The surface that this nanobody covered lay on a four-helix bundle protein from Cyclobacteriaceae, where helices from the two ends of the chain met beside a stretch of loop.

The target sequence was: MEKHDSFEDLVCWQKAYELKTDIKRIVLDKLPKPERFELYSQIQSASRSATANIAEGWGRFHYLDSRKFYYNSRGSLAEIIDHLIEARDCGYISLEEFDCLKSQTLSAIRVLNGYIKYVKKKADSGEKGY

The starting nanobody, numbered sequentially along its chain, was: DVQLQASGGGSVQAGGSLRLSCVASQNIEDFISMGWYRQVPGSQRERVALIDDDGTEIAGSVEGRFTISRDNAKNSIYLQMNNLKPEDSAVYYCRATYVITYWGQGTQVTVSS

Predicted complex (target, then binder):
Amino acid sequence: MEKHDSFEDLVCWQKAYELKTDIKRIVLDKLPKPERFELYSQIQSASRSATANIAEGWGRFHYLDSRKFYYNSRGSLAEIIDHLIEARDCGYISLEEFDCLKSQTLSAIRVLNGYIKYVKKKADSGEKGY
Amino acid sequence: DVQLQASGGGSVQAGGSLRLSCVASQNIEDFISMGWYRQVPGSQRERVALIDDDGTEIAGSVEGRFTISRDNAKNSIYLQMNNLKPEDSAVYYCRATYVITYWGQGTQVTVSS
């Protein structure tokens, strides 16, 4: 039986985590040396922020306190798409790699939106936290 | 919380058909996806079929024989299993992906030669 006594059980966190892992393997490991403190740093930061904000929101106990972190995570996921556009435009990743990762990122955003909706429903029903 | 009730299992001769049903306790349109998994004693559960808003996925081992569908009005998904083989014998589990992953209680499918 699945447990939800950790943010690791949240599907939205799992999707963001998988994306972060795939971005490291597909994009970060391929970036040329001049990008180390530019695009590399930007994508890595956004990827880590996406997972960290979900974990922090989950840790806040109160549904209303947690939502701003989930919105921050969604913002970081959107930022990843912008950086992937740059990686494609510079030729660092193929069009196929770009299309796949963009689709995965949009899927992660959709999953996170579902969780945000769930949190809103719980707050609206009078529940303070989980 | 989310509850999933699977049914429709049973015994059937090889070549036969069965239709599994899974009823959810809430609106399945809220779910990211739903699907069917099966398990033989001593093995891990394996995915058989998945359905979401973007379409369906069927495992290669049952492609062309099994079909997954859903009925939002009944909060249900179905697994149509045709041309059943002895190796399809297993406990079949309904799975829903939402906030977390939820599992139904299994339904036994037994295919005799």

Every structure and every change in binding came from a computational model, and none was measured. Each variant was made from the best design so far, the reference, and compared with it.

At the start, the binder's I32 in CDR1 lay against the target's V11 and V111. In CDR3, T97 rested on target V11, and I100 on target D9 and L10. Between them, V99 hydrogen-bonded backbone to backbone with target V11 and leaned on target Y115 and Y118.

Taking on I100D/T101E cost the binder much of its predicted binding. I100 had covered target D9 and L10, while T101 had grazed target E2 and V11. The variant could not be placed reliably, though adding acids beside an already acidic stretch plausibly brought repulsion.

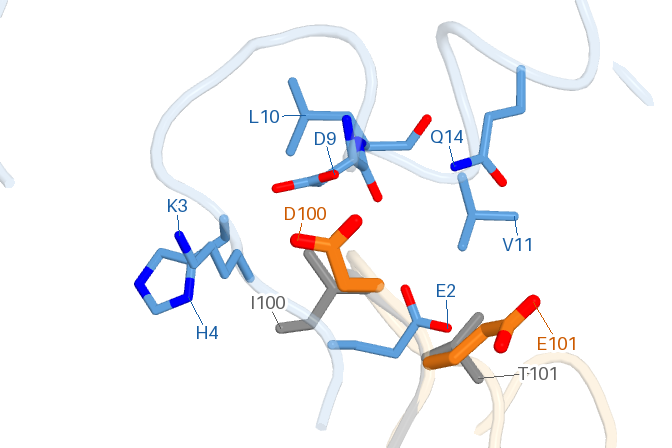
I100D/T101E laid onto the earlier pose near target E2, D9, L10 and V11, with old side chains gray, new ones orange and target residues blue. In every panel, a dashed line is a polar contact in that particular model; the text counts only contacts that most of the models share.

Predicted affinity following I32R/V99N turned out far lower. Both swaps put polar groups where hydrocarbon had met the target's valines and tyrosines. No dependable pose emerged, and either swap could have been responsible.

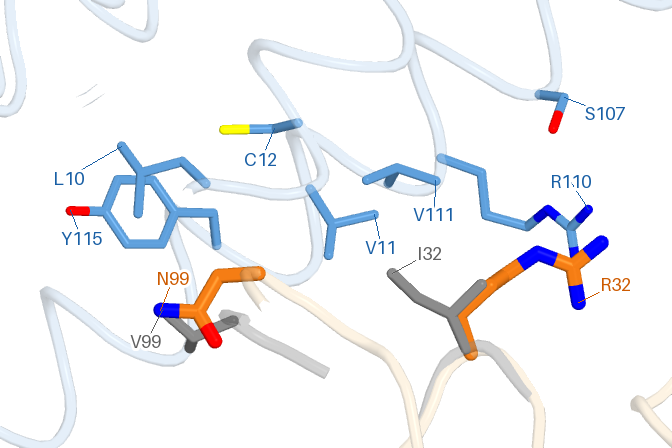
I32R/V99N superimposed on the earlier pose, with target V11, V111 and Y115.

The D30T/Y98F variant was modelled as a much weaker binder than the reference. D30 in CDR1 had held no steady contact, and Y98 in CDR3 had only brushed target V11 and Y118. Those contacts did not explain why losing a charge and a hydroxyl left the pose uncertain.

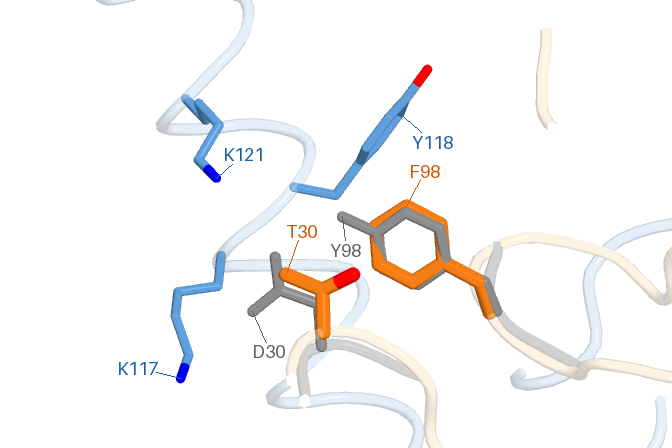
D30T/Y98F beside target K117, Y118 and K121.

Bearing Y98V/I100P, the binder was expected to hold the target far less strongly, and its position became unclear. Valine removed the ring near target Y118, while proline may have constrained the backbone right beside the hydrogen bond made by binder V99.

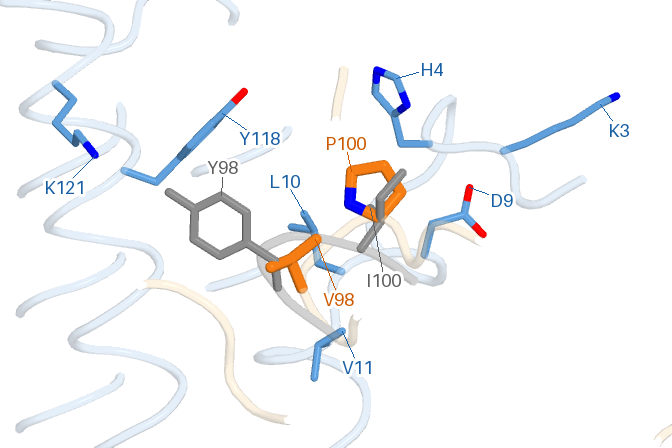
Y98V/I100P laid onto the earlier pose, near target D9, L10 and Y118.

As a variant of the reference, D30Y/I100K was a far weaker binder in the model. Lysine might have paired with target D9, where isoleucine had rested, but no convincing complex formed. The loss could equally have come from replacing the binder's acidic D30 with a bulky ring.

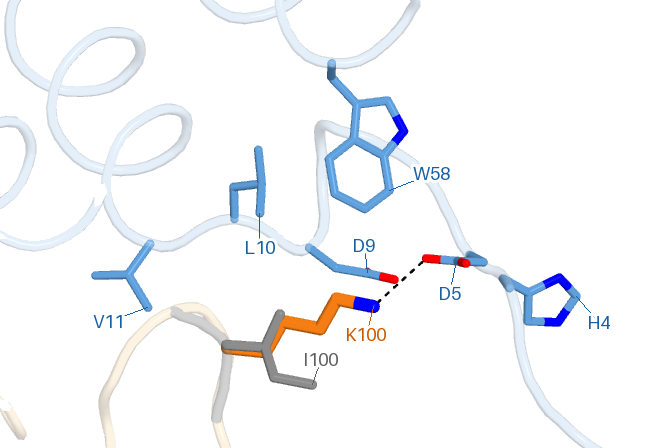
I100K among target D5, D9, L10 and W58.

Introduced into the binder, I32K/I100R was a large predicted setback, with no trustworthy pose. Both nonpolar isoleucines became long, charged residues. Lysine looked a poor match for the target's V11 and V111, although the pair of swaps could not establish that.

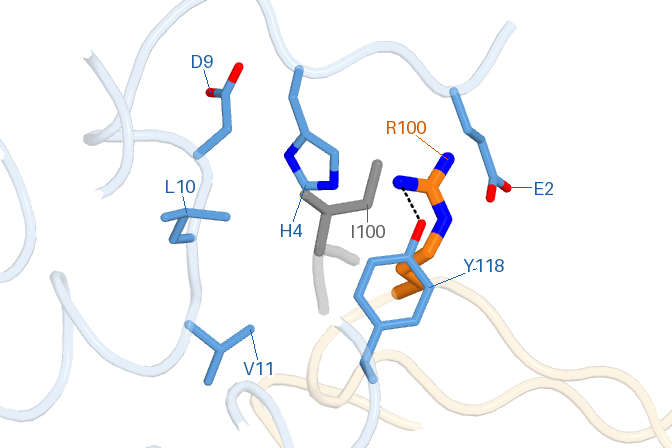
I100R near target E2, D9 and L10.

With Y98E/T101N, the computed result was a severe loss of binding. Both original residues had made only glancing contacts, yet the model could no longer settle the binder on the target. Perhaps the ring of Y98 also supported the shape of CDR3.

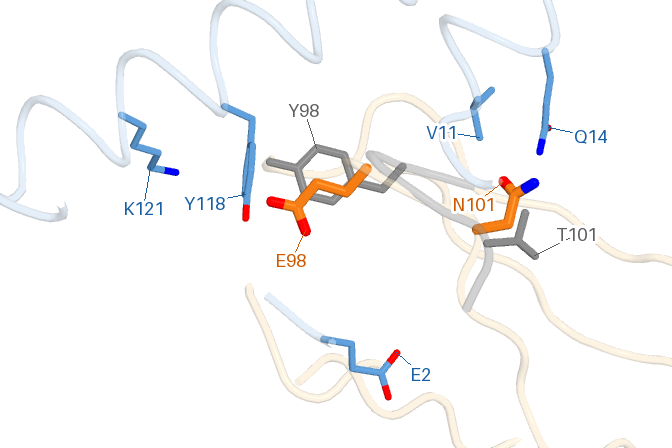
Y98E/T101N with target E2, V11, Q14 and Y118.

Modelled affinity after T97N/Y98G fell sharply, leaving no reliable view of the new contacts. Asparagine lacked the methyl group that threonine could offer target V11, and glycine both removed a ring and probably loosened the loop.

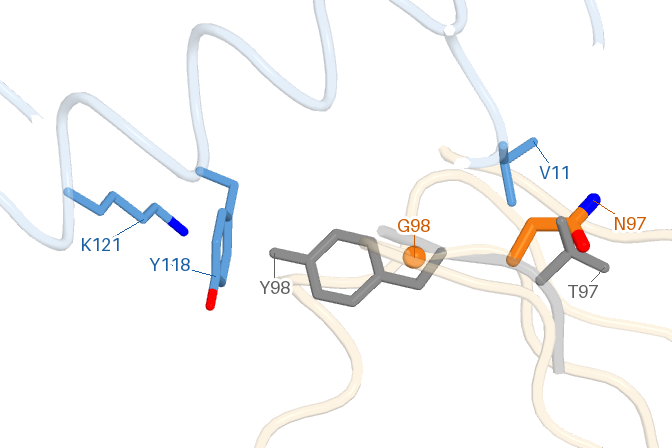
T97N/Y98G near target V11 and Y118.

The Y98S/I100Q variant was predicted to bind far more weakly than the reference. Polar side chains replaced the ring near target Y118 and the hydrocarbon over target L10, and the pose was again unresolved. None of these swaps had been accepted, so the starting design remained the reference.

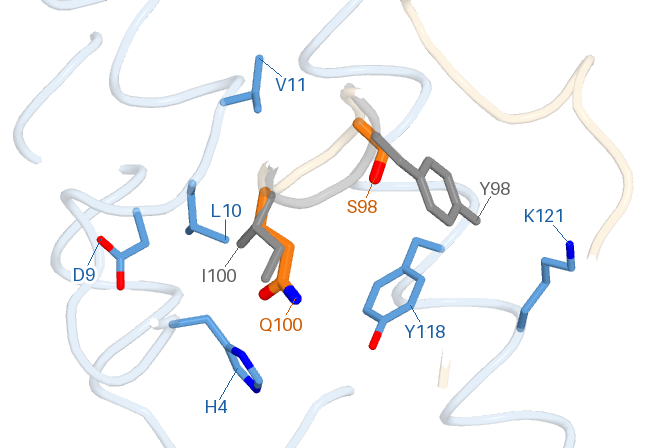
Y98S/I100Q superimposed on the earlier pose, with target D9, L10 and Y118.

Carrying T97E/T101V, the binder was predicted to bind more strongly. Where T97 had rested on target V11, the longer, negatively charged E97 formed a salt bridge with target K15. V101 only skimmed target D9, V11 and Q14. The salt bridge was an appealing explanation, but the swaps came together. Both were kept in the new reference, where binder Y98 lay against target Y118, I100 also reached target E2 and K3, and D1 touched target M1.

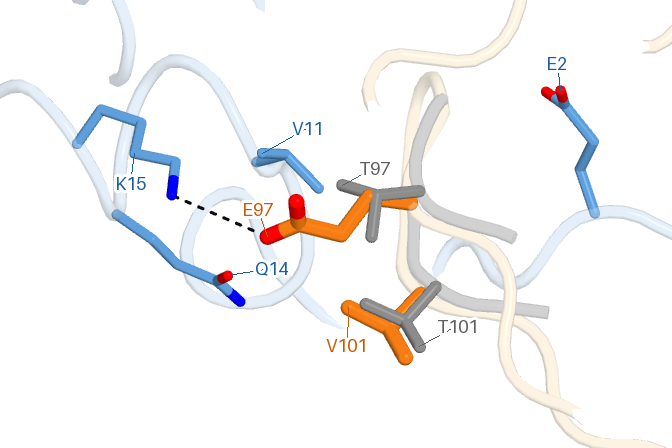
T97E/T101V beside target E2, V11, Q14 and K15.

As a variant of that reference, E29D/I100R was computed to be about equally effective, and was not adopted. Position 29 in CDR1 had no steady contact before or after. R100 kept target D9 but let go of E2, K3 and L10, and binder D1 left target M1. Possibly in compensation, binder D30 formed salt bridges with target K117 and K121, and E97 settled against target V11. Arginine was thus tolerable at 100, at least in this setting.

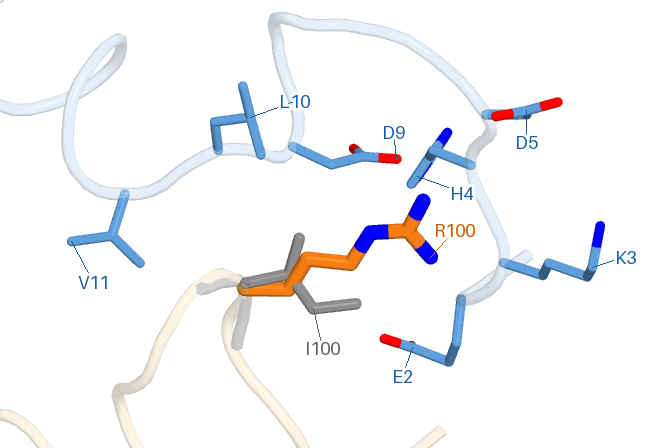
I100R with target E2, K3, D9 and L10.

Introducing I32V/I100L was roughly neutral for predicted binding, so the reference stood. The shorter V32 kept target V111 but lost V11, and L100 kept target D9 and L10 but lost E2 and K3. The contact with target M1 also went. These similar hydrocarbons apparently preserved enough of the fit.

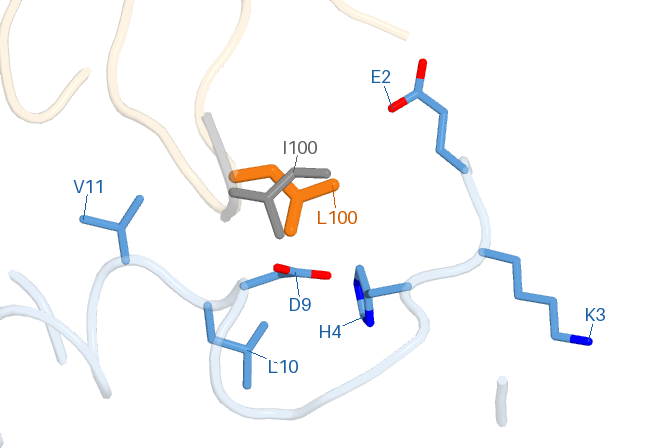
I100L near target E2, K3, D9 and L10.

When the binder took on V99L/V101T, the result was a large loss of computed binding. L99 retained the backbone hydrogen bond to target V11 and the contacts with Y115 and Y118. The restored T101 no longer brushed target Q14, and binder D1 lost target M1. These small changes hardly explained the drop, though the larger leucine may have fitted less comfortably.

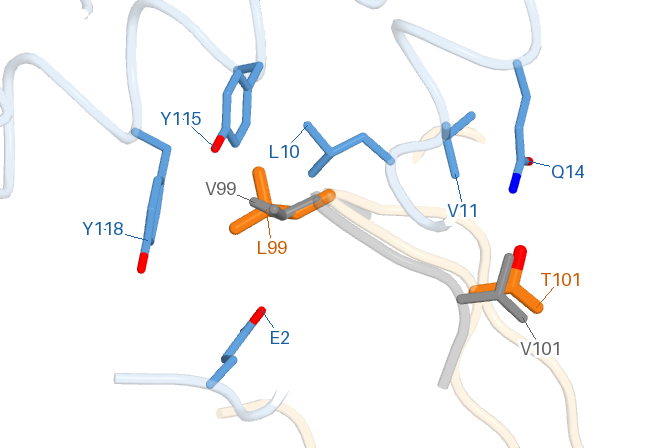
V99L/V101T among target V11, Q14, Y115 and Y118.

Expected affinity following I58Y/I100A came out lower. Position 58 in CDR2 had no stable contact with either side chain. Alanine merely grazed target D9 and V11, where isoleucine had covered E2, K3, D9 and L10, so lost packing was a plausible cause.

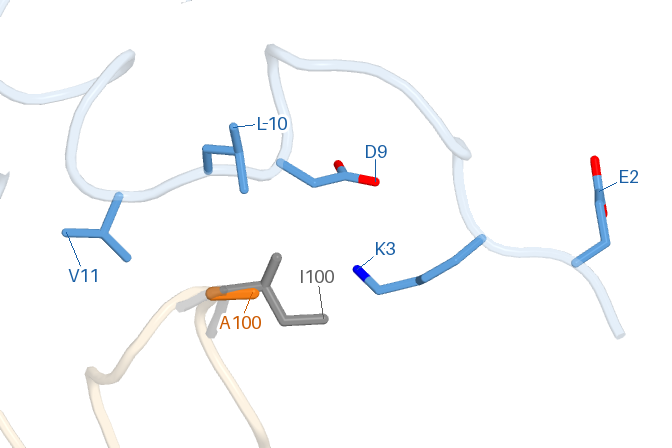
I100A beside target D9, L10 and V11.

The Y98I/I100N variant was a far weaker binder than the reference in the prediction, and could not be positioned with confidence. It gave up the aromatic ring against target Y118 and put a short amide over target L10, either of which might have unsettled CDR3.

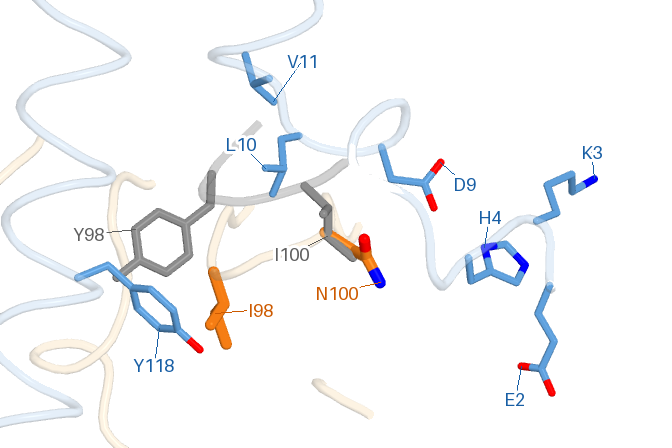
Y98I/I100N with target D9, L10 and Y118.

Bearing I32V/I100P, the binder was modelled as binding far less strongly, with no credible pose. I32V had been tolerated alongside leucine at 100, which pointed to the proline. Its ring restricts the backbone and offered less reach toward target D9 and L10.

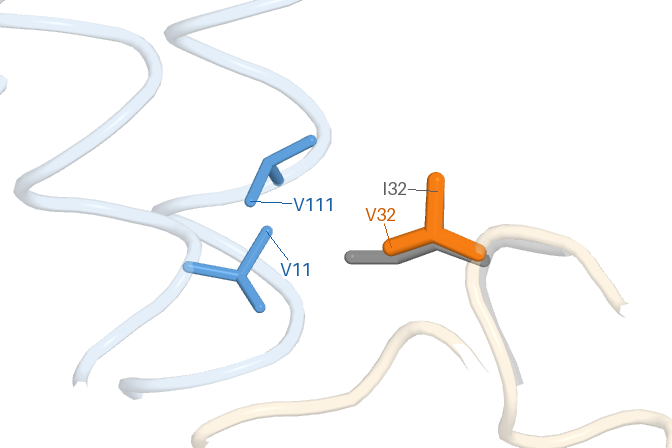
I32V laid onto the earlier pose, near target V11 and V111.

As a variant of the reference, Y98W/V99T was a weaker predicted binder. W98 still met target Y118, and T99 kept the backbone hydrogen bond and both target tyrosines. The contacts gave no explanation, although a larger ring or a hydroxyl in nonpolar surroundings might have carried a cost.

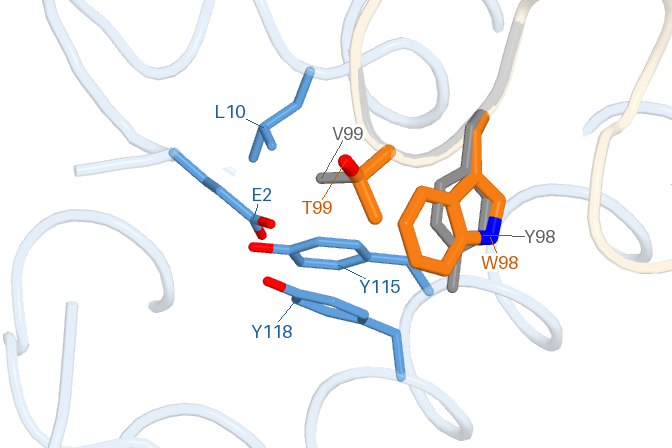
Y98W/V99T beside target Y115 and Y118.

Introduced into the binder, I32V/D53Y improved predicted binding. V32 again kept target V111 and released V11. In CDR2, D53 had made no steady contact, whereas Y53 lay against target R110, whose long, flat-ended side chain suits an aromatic ring. Binder D30 gained a salt bridge with target K117 and E97 touched target V11, while D1 lost target M1. The earlier neutral result with I32V/I100L suggested that the tyrosine mattered, without isolating it. Both swaps were kept.

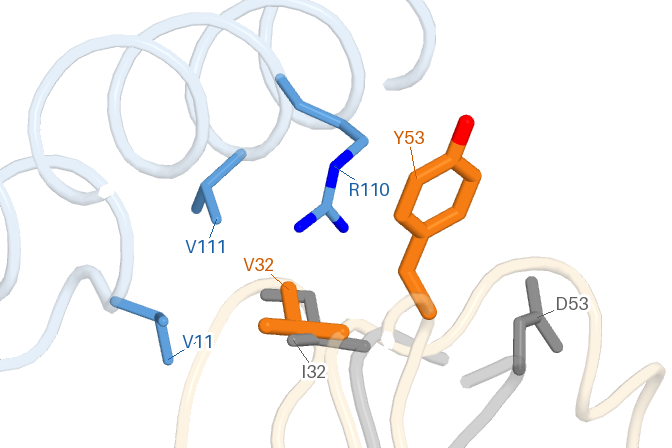
I32V/D53Y with target V11, R110 and V111.

That design, I32V/D53Y/T97E/T101V, was the best overall, with a confidently modelled interface and far better predicted binding than the start.

Its sequence was: DVQLQASGGGSVQAGGSLRLSCVASQNIEDFVSMGWYRQVPGSQRERVALIDYDGTEIAGSVEGRFTISRDNAKNSIYLQMNNLKPEDSAVYYCRAEYVIVYWGQGTQVTVSS

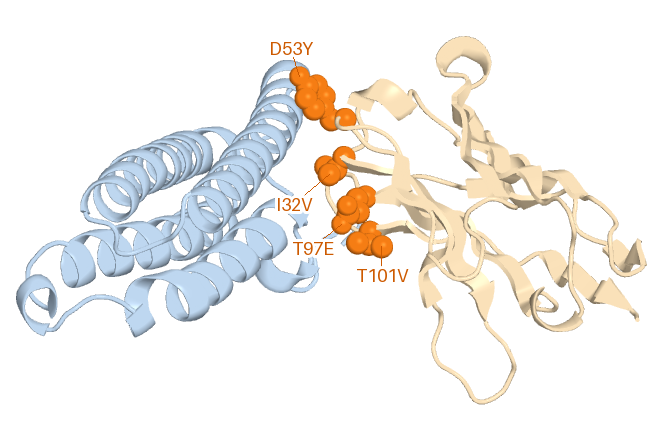
The whole final complex, with the target pale blue, the binder pale orange and side chains that differ from the start as orange spheres.

For this target, the predictions favored a nonpolar center with charged contacts around it. Binder V99 supplied the backbone hydrogen bond to target V11 and a compact side chain against Y115 and Y118, with binder Y98 also on Y118. Position 32 suited valine or isoleucine against target V111. Position 100, over target D9, accepted isoleucine, leucine or arginine. Around these, the best design offered acids at binder 97 and 30 to target K15 and K117, and an aromatic ring at 53 to target R110.

The predictions argued against proline or short side chains at binder 100 and positive charge at 32, and every variant that replaced Y98, V99 or D30 fared worse. Because all swaps came in pairs, these remained inferences about individual positions.